Reading a minibinder interface on a ribonuclease HI family protein

The target is a ribonuclease HI family protein from Undibacterium, possibly a single domain of it. The binder is a helical miniprotein of 67 residues.

Target sequence: MKNKSALPDADWHAAFDGSCSPNPGRCRIAGVLRHLPTGESFQWARNAGEGDSSDAEYQALIALLREMERHYQAGQSVRIQGDSQVVIQDVLGTASRPAAVLAAYREEAQAILSRFPHWQLRWVPRHRNQEADQLLRQPA

Starting binder: QLSPEEQAVIERAVEEIERALPGASKRELRRRARIFFLNAPSPERRVDYLERAVRLYKEAGERERRQ

Co-folded model of the target and the binder:
């Protein structure tokens, strides 16, 4: 009945991260997708063109969501984390006035998410998103 | 690198989005149009993917004007 901060483990745990250096500038994205029952893991990092931090984080989220579609099986659940409050609040609809300049990203992410019956998207501070962050630092 | 024809498609999309979102930075819109174009599932889908993004920006601009 009382479960203050803990949620049940999902079948899949996923993390995304994106950054630009400089900002705006050259962006990289990374993600990790792990199936907890089997331990199978998928990881990637790549260049993501020119953009700002919102471009990088949204591209990272959408790339992760597309990878989830390749592996998802009916009835499975997924917990997704990232360290961009802007992107996560935008996708979840918790901003009071959604930014129109993010609309195409938001709609694509929400369309993909609507195909998963059991998902959670959670913000975490950067130091708790290290697996994805470390992938960004690796050479392409 | 994008061909001149591909660059023209992107610039036309930028003009449409700018009309829908007149307060947005054109430089920012150009970067995003390029992102959507290049992130299409395949090269054959690039124009369609970008046109979908343009449609979504137009809808977002309409929602802003009605508030």

The site is largely helical. It includes an acidic stretch of the target (Glu50, Asp52, Asp55), a neighboring surface with Gln59, Ile62 and Arg66, and a helix bearing Ala100, Val101, Ala103, Ala104, Tyr105, Glu107 and Glu108. The binder faces it mainly with helices 2 and 3.

All structures here are modeled, and the binding effects estimated from them have not been tested by experiment. Each round makes one mutation in the template, the best binder so far, and is judged against it.

Problem 1. Ile35, in binder helix 2, rests against the target's Asp55, Gln59 and Tyr105. What does I35V do?

Solution. Predicted affinity decreases sharply, and the binder can no longer be placed reliably. Valine is one carbon shorter, so it may leave this space underfilled.

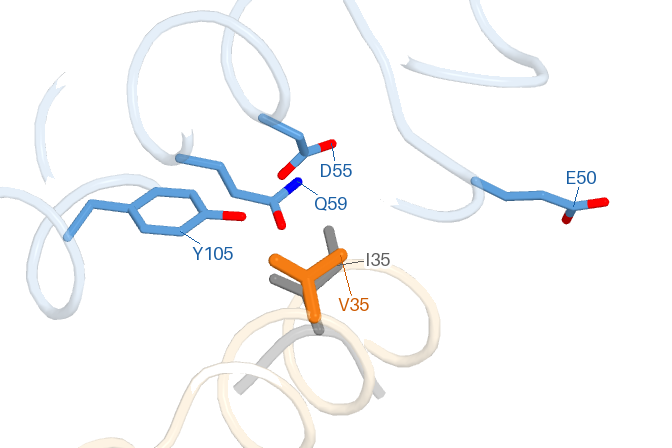
I35V near target Asp55, Gln59 and Tyr105, with the old side chain gray, the new one orange and target residues blue. Here and below, any dashes link polar atoms that lie close in one sampled model; a bond that most other predictions lack is treated as absent in the text.

Problem 2. Ala60, in binder helix 3, touches the target's Ala100. How does A60L fare?

Solution. There is a large decrease in predicted affinity, with no dependable model of the complex. Two alanines in contact suggest a close approach that leaves little room for leucine.

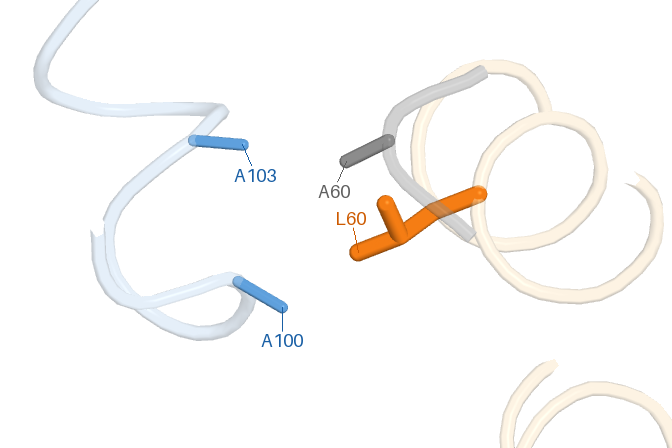
A60L beside target Ala100 and Ala103.

Problem 3. What follows from I35T, which puts threonine where binder Ile35 meets the target's Asp55, Gln59 and Tyr105?

Solution. Predicted affinity decreases steeply, and the binding arrangement becomes uncertain. Threonine is as short as valine and more polar, so it probably supplies too little nonpolar surface.

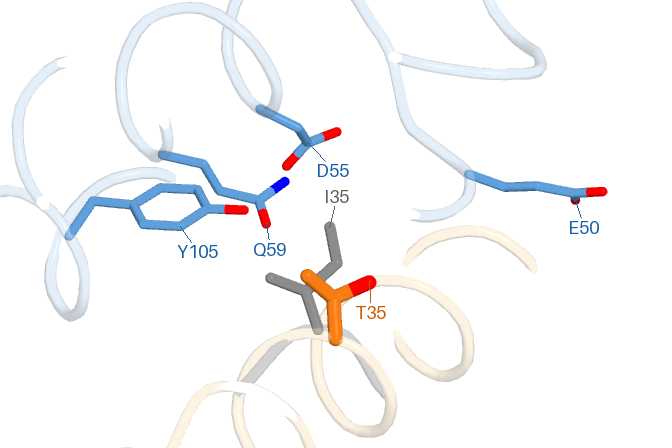
I35T with target Asp55, Gln59 and Tyr105.

Problem 4. Tyr49, in binder helix 3, hydrogen-bonds to the target's Arg66 and Glu108 and leans on the latter. What is the effect of Y49I?

Solution. A large decrease in predicted affinity results, and modeling finds no convincing complex. Isoleucine lacks both the ring and the hydroxyl, and this round cannot separate their roles.

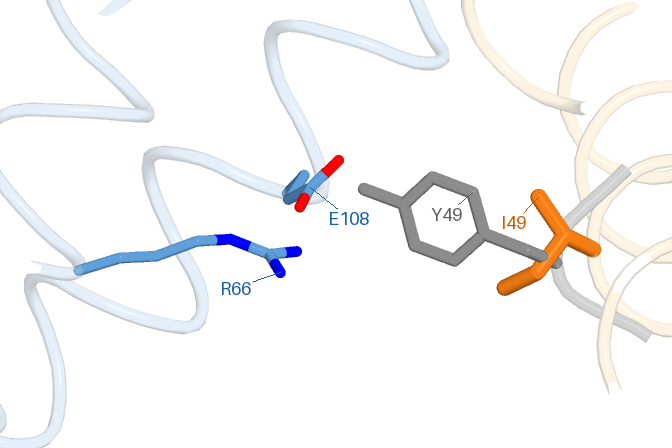
Y49I near target Arg66 and Glu108.

Problem 5. A60K places a long, positive side chain where binder Ala60 touches the target's Ala100. What happens?

Solution. Predicted affinity decreases greatly, again without a trustworthy placement. Lysine and leucine differ in charge but both exceed alanine in size, making crowding the likely explanation.

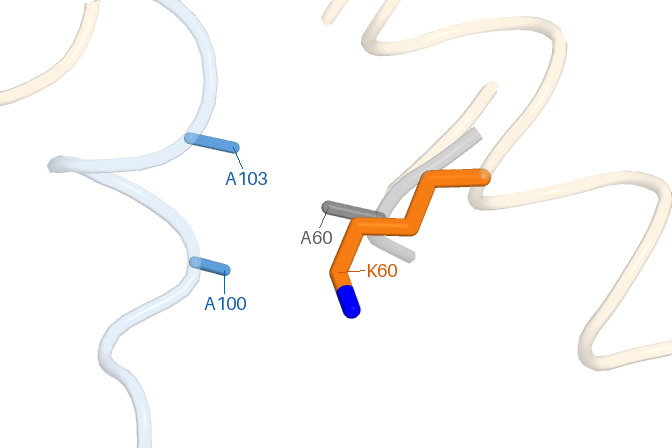
A60K beside target Ala100 and Ala103.

Problem 6. How does an aromatic ring, I35F, compare with binder Ile35 against the target's Asp55, Gln59 and Tyr105?

Solution. Predicted affinity increases, and I35F enters the template. Phe35 keeps the target's Gln59 and Tyr105 and trades Asp55 for nonpolar Ile62. Binder Arg31 gains contact with target Gly51, while some contacts lapse, including binder Asn39's hydrogen bond to target Gln59. The ring seems to fill a space that smaller residues cannot.

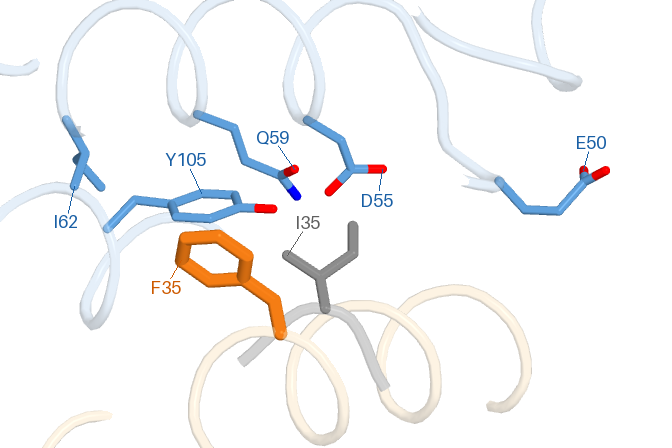
I35F among target Asp55, Gln59, Ile62 and Tyr105.

Problem 7. Glu64, in binder helix 3, lies against the target's Ala100. What does E64Y bring?

Solution. Predicted affinity decreases markedly, and the binder's position is unresolved. The ring may be too bulky here, though the contacts do not establish a cause.

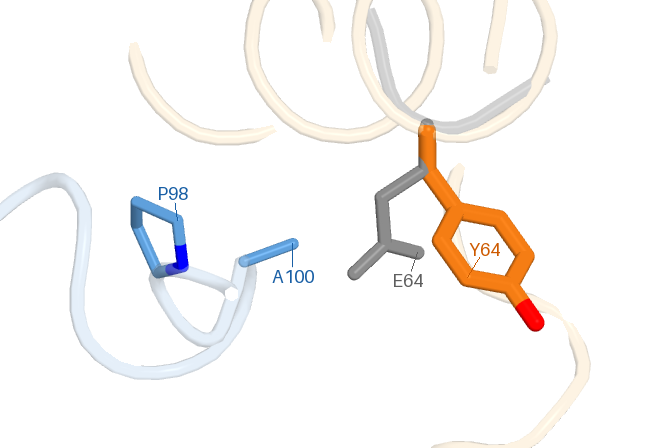
E64Y laid onto the earlier design's pose, near target Pro98 and Ala100.

Problem 8. Binder Tyr49 now touches and hydrogen-bonds to the target's Glu108. How does Y49V change things?

Solution. Predicted affinity decreases. Val49 keeps no lasting hold on the target, binder Leu21 leaves target Val101, and binder Asn39 loses its bond to target Arg66. Like isoleucine, valine probably lacks the reach of a ring.

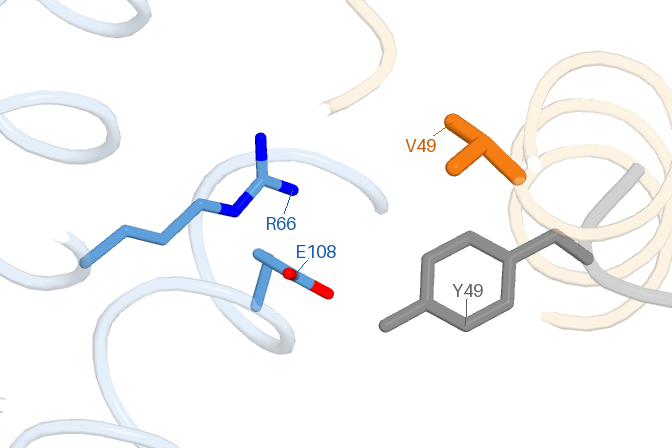
Y49V with target Arg66 and Glu108.

Problem 9. Asn39, in binder helix 2, makes a backbone hydrogen bond with the target's Arg66. What comes of N39A?

Solution. The decrease in predicted affinity is large. Ala39 only grazes the target's Arg66. Despite a few new contacts elsewhere, binder Arg32 loses its salt bridge to target Asp52, and binder Glu28 approaches target Asp55, another negative charge. Asparagine may help position the helix, so even a backbone bond can depend on the side chain.

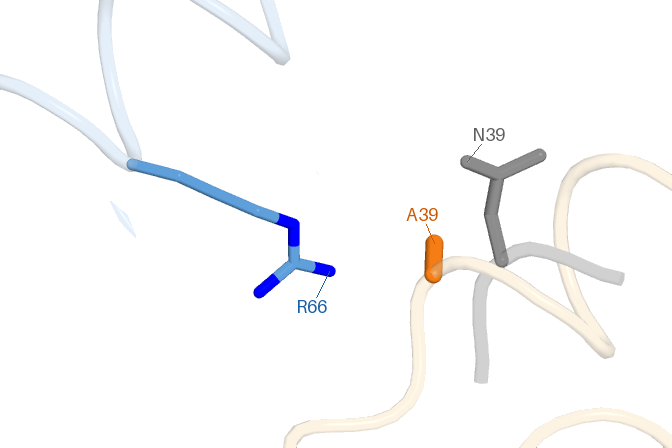
N39A next to target Arg66.

Problem 10. Ala24, in a binder loop, just brushes the target's Val101. What does A24I do?

Solution. Predicted affinity decreases substantially. The binder adopts a different pose, with Ile24 against the target's Pro117. The larger residue may not fit the original arrangement, and its new contact does not compensate.

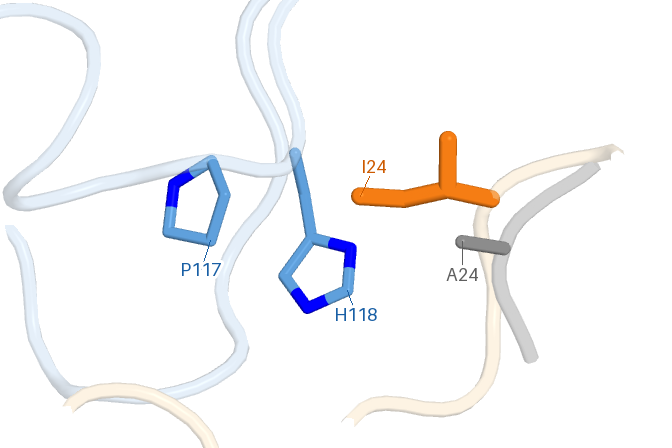
A24I near target Pro117 and His118, with the old binder laid onto the new pose.

Problem 11. Arg32, in binder helix 2, forms salt bridges with the target's Asp52 and Asp55, hydrogen-bonds to the Val101 backbone and lies against Tyr105. How does R32I fare?

Solution. The mutation decreases predicted affinity. Ile32 hardly reaches the target's Asp55, Val101 and Tyr105. Binder Arg31 and Tyr57 gain contacts, but these apparently cannot replace a positive charge beside the aspartates.

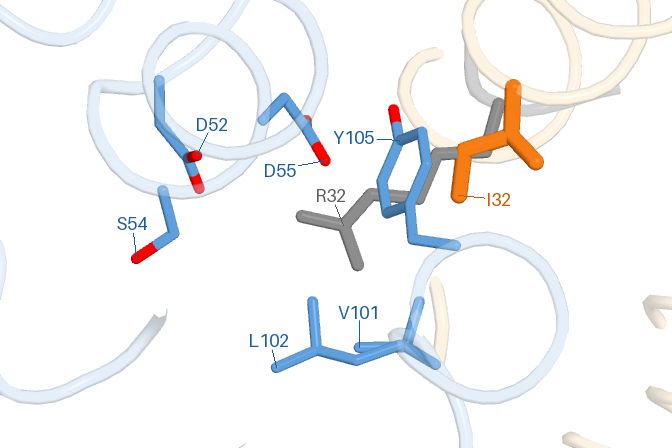
R32I facing target Asp52, Asp55, Val101 and Tyr105.

Problem 12. Leu56, in binder helix 3, sits against the target's Ala104 and Glu107. What follows from L56A?

Solution. Predicted affinity increases greatly, and the template now carries I35F+L56A. Ala56 keeps both partners and adds the target's Ala103. Binder Phe36 reaches target Glu108, and binder Arg31 hydrogen-bonds to the backbone of target Glu50. The smaller residue probably lets the helices settle closer. The gain comes even though binder Tyr49 loses its hydrogen bond to target Glu108 and binder Glu59 nears the similarly charged target Glu107.

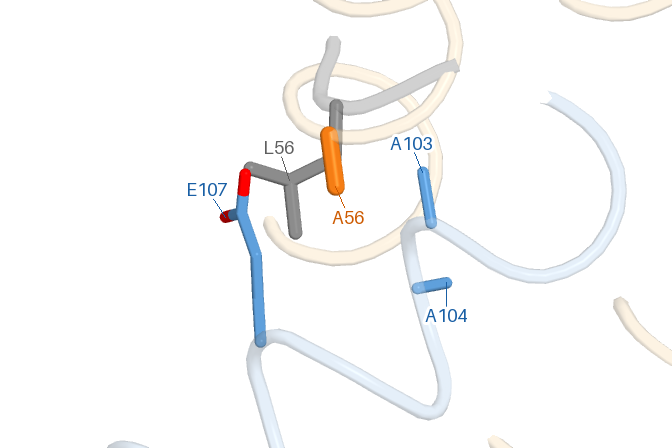
L56A against target Ala103, Ala104 and Glu107.

Problem 13. R32K substitutes lysine for the binder arginine that engages the target's Asp52, Asp55, Val101 and Tyr105. What is the result?

Solution. Predicted affinity is about unchanged, and the template keeps arginine. Lys32 pairs with the target's Asp55 and touches Val101, while binder Phe36 leaves target Glu108. Positive charge seems to matter more than arginine's full set of bonds.

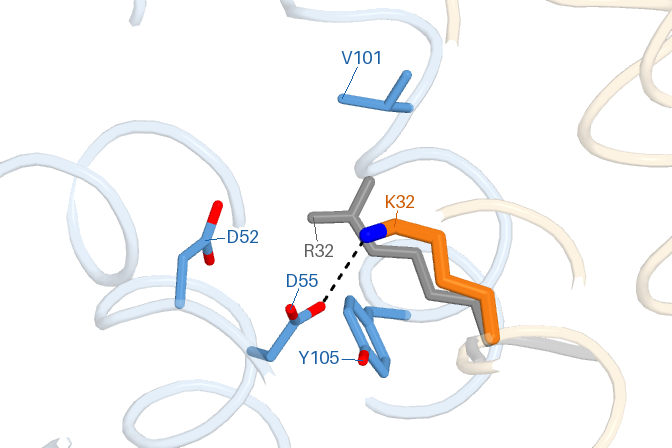
R32K facing target Asp52, Asp55, Val101 and Tyr105.

Problem 14. Arg27, in binder helix 2, has no persistent target partner. What does the charge reversal R27E do?

Solution. Predicted affinity holds about level, and the mutation is not kept. Glu27 also stays clear of the target, which probably explains why its charge matters little.

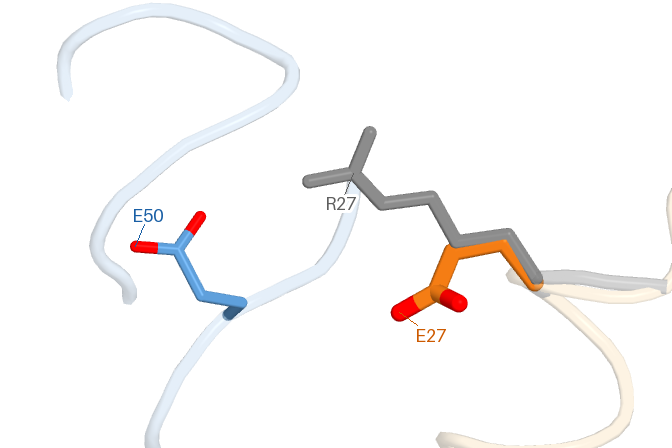
R27E with target Glu50.

Problem 15. Phe36, in binder helix 2, covers the target's Ala104, Tyr105 and Glu108. How does F36V compare?

Solution. A decrease in predicted affinity follows. Val36 only skims the target's Ala104, and binder Ala56 loses that partner. Binder Arg52 and Tyr57 pick up contacts, but the ring's broad surface appears hard to replace.

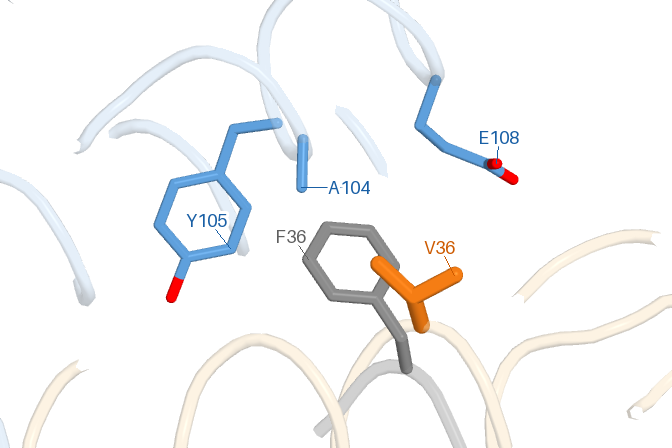
F36V beside target Ala104, Tyr105 and Glu108.

Problem 16. Ile10, in binder helix 1, makes no regular contact with the target. What happens with I10V?

Solution. Predicted affinity stays much the same, so the template stands. Val10 is likewise away from the interface, where the fold apparently tolerates a small trim.

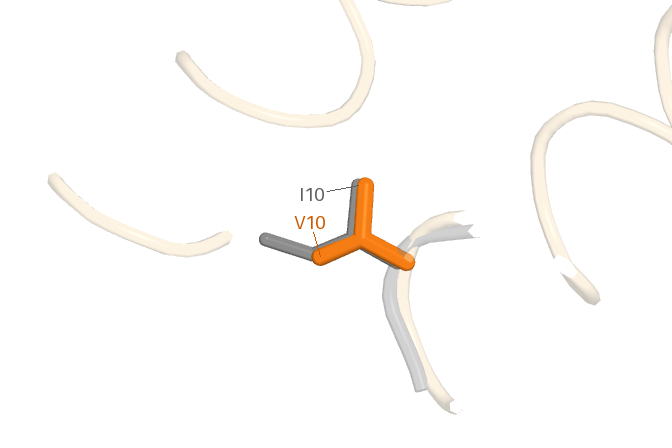
I10V, with no target residue close enough to draw.

Problem 17. Binder Tyr49 now rests on the target's Glu108 without a hydrogen bond. What is the effect of Y49F?

Solution. There is essentially no change in predicted affinity, and tyrosine stays. Phe49 keeps the same contact, although binder Arg31 loses its bond to the backbone of target Glu50. Alongside the isoleucine and valine results, this suggests that the ring matters and the hydroxyl is dispensable, at least in this template.

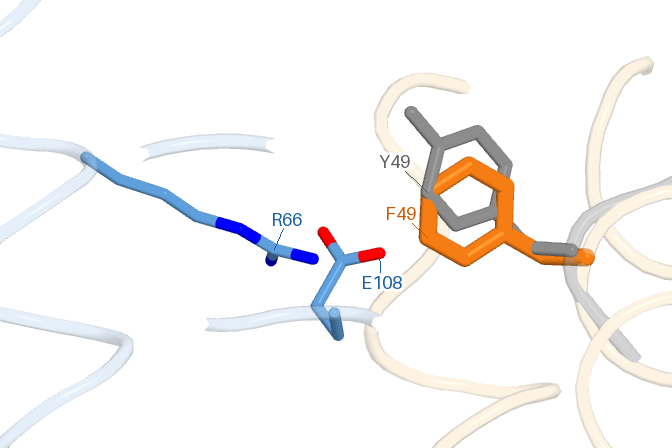
Y49F near target Arg66 and Glu108.

Problem 18. Ala53, in binder helix 3, lightly touches the target's Ala104. What does A53L do?

Solution. Predicted affinity decreases. Leu53 still scarcely meets the target's Ala104. Binder Leu21 leaves target Ala100 and Val101, while binder Phe35 picks up target Cys27 and Ala48. The added bulk seems to shift the binder on the surface.

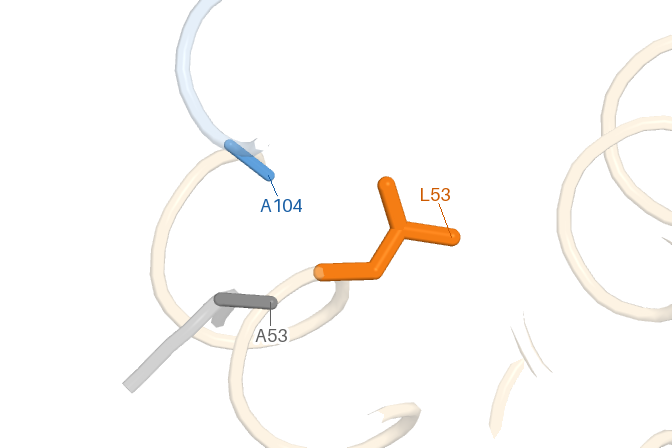
A53L next to target Ala104.

Problem 19. R32Y puts a ring where binder Arg32 bonds with the target's Asp52, Asp55 and Val101 and touches Tyr105. How does it fare?

Solution. Here predicted affinity decreases. Tyr32 lies against the target's Val101 and Tyr105 but forms no salt bridges. As with isoleucine, and unlike lysine, the missing positive charge is the likely cost.

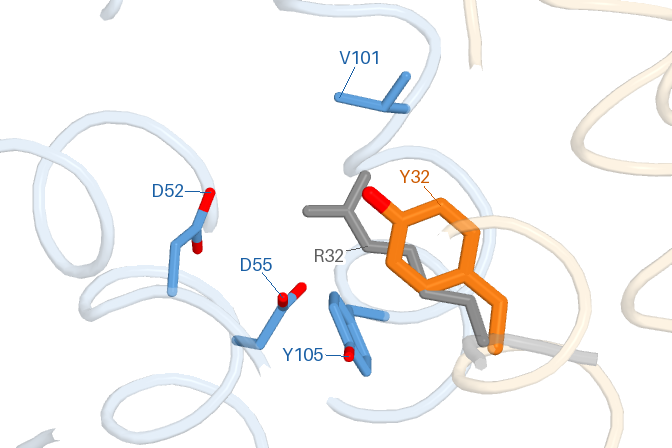
R32Y facing target Asp52, Asp55, Val101 and Tyr105.

The best design overall is I35F+L56A, with a confidently modeled interface and a large increase in predicted affinity over the start.

Final binder: QLSPEEQAVIERAVEEIERALPGASKRELRRRARFFFLNAPSPERRVDYLERAVRAYKEAGERERRQ

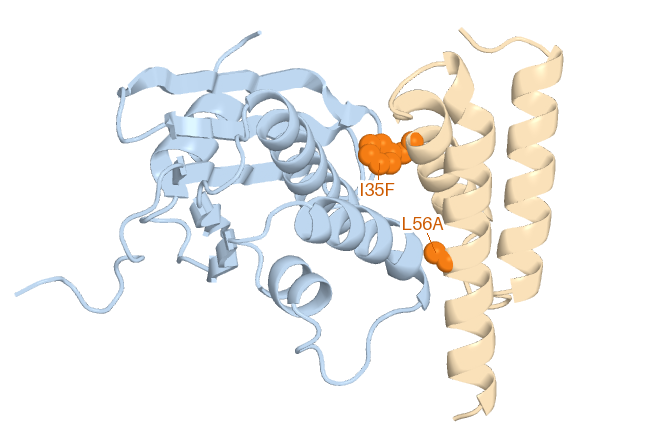
The final complex, with the target pale blue, the binder pale orange and side chains that differ from the start as orange spheres.

The predictions favor aromatic rings at three binder positions: 35 against the target's Gln59, Ile62 and Tyr105, 36 over Ala104, Tyr105 and Glu108, and 49 beside Glu108. Binder position 32 is best served by arginine or lysine facing the target's aspartates, and position 39 by keeping asparagine near target Arg66. Where binder helix 3 meets the target's Ala100, Ala103 and Ala104, the models prefer alanine at 53, 56 and 60. They argue against short branched residues in place of the rings, a neutral residue at 32, and added bulk at 24, 53, 56, 60 or 64.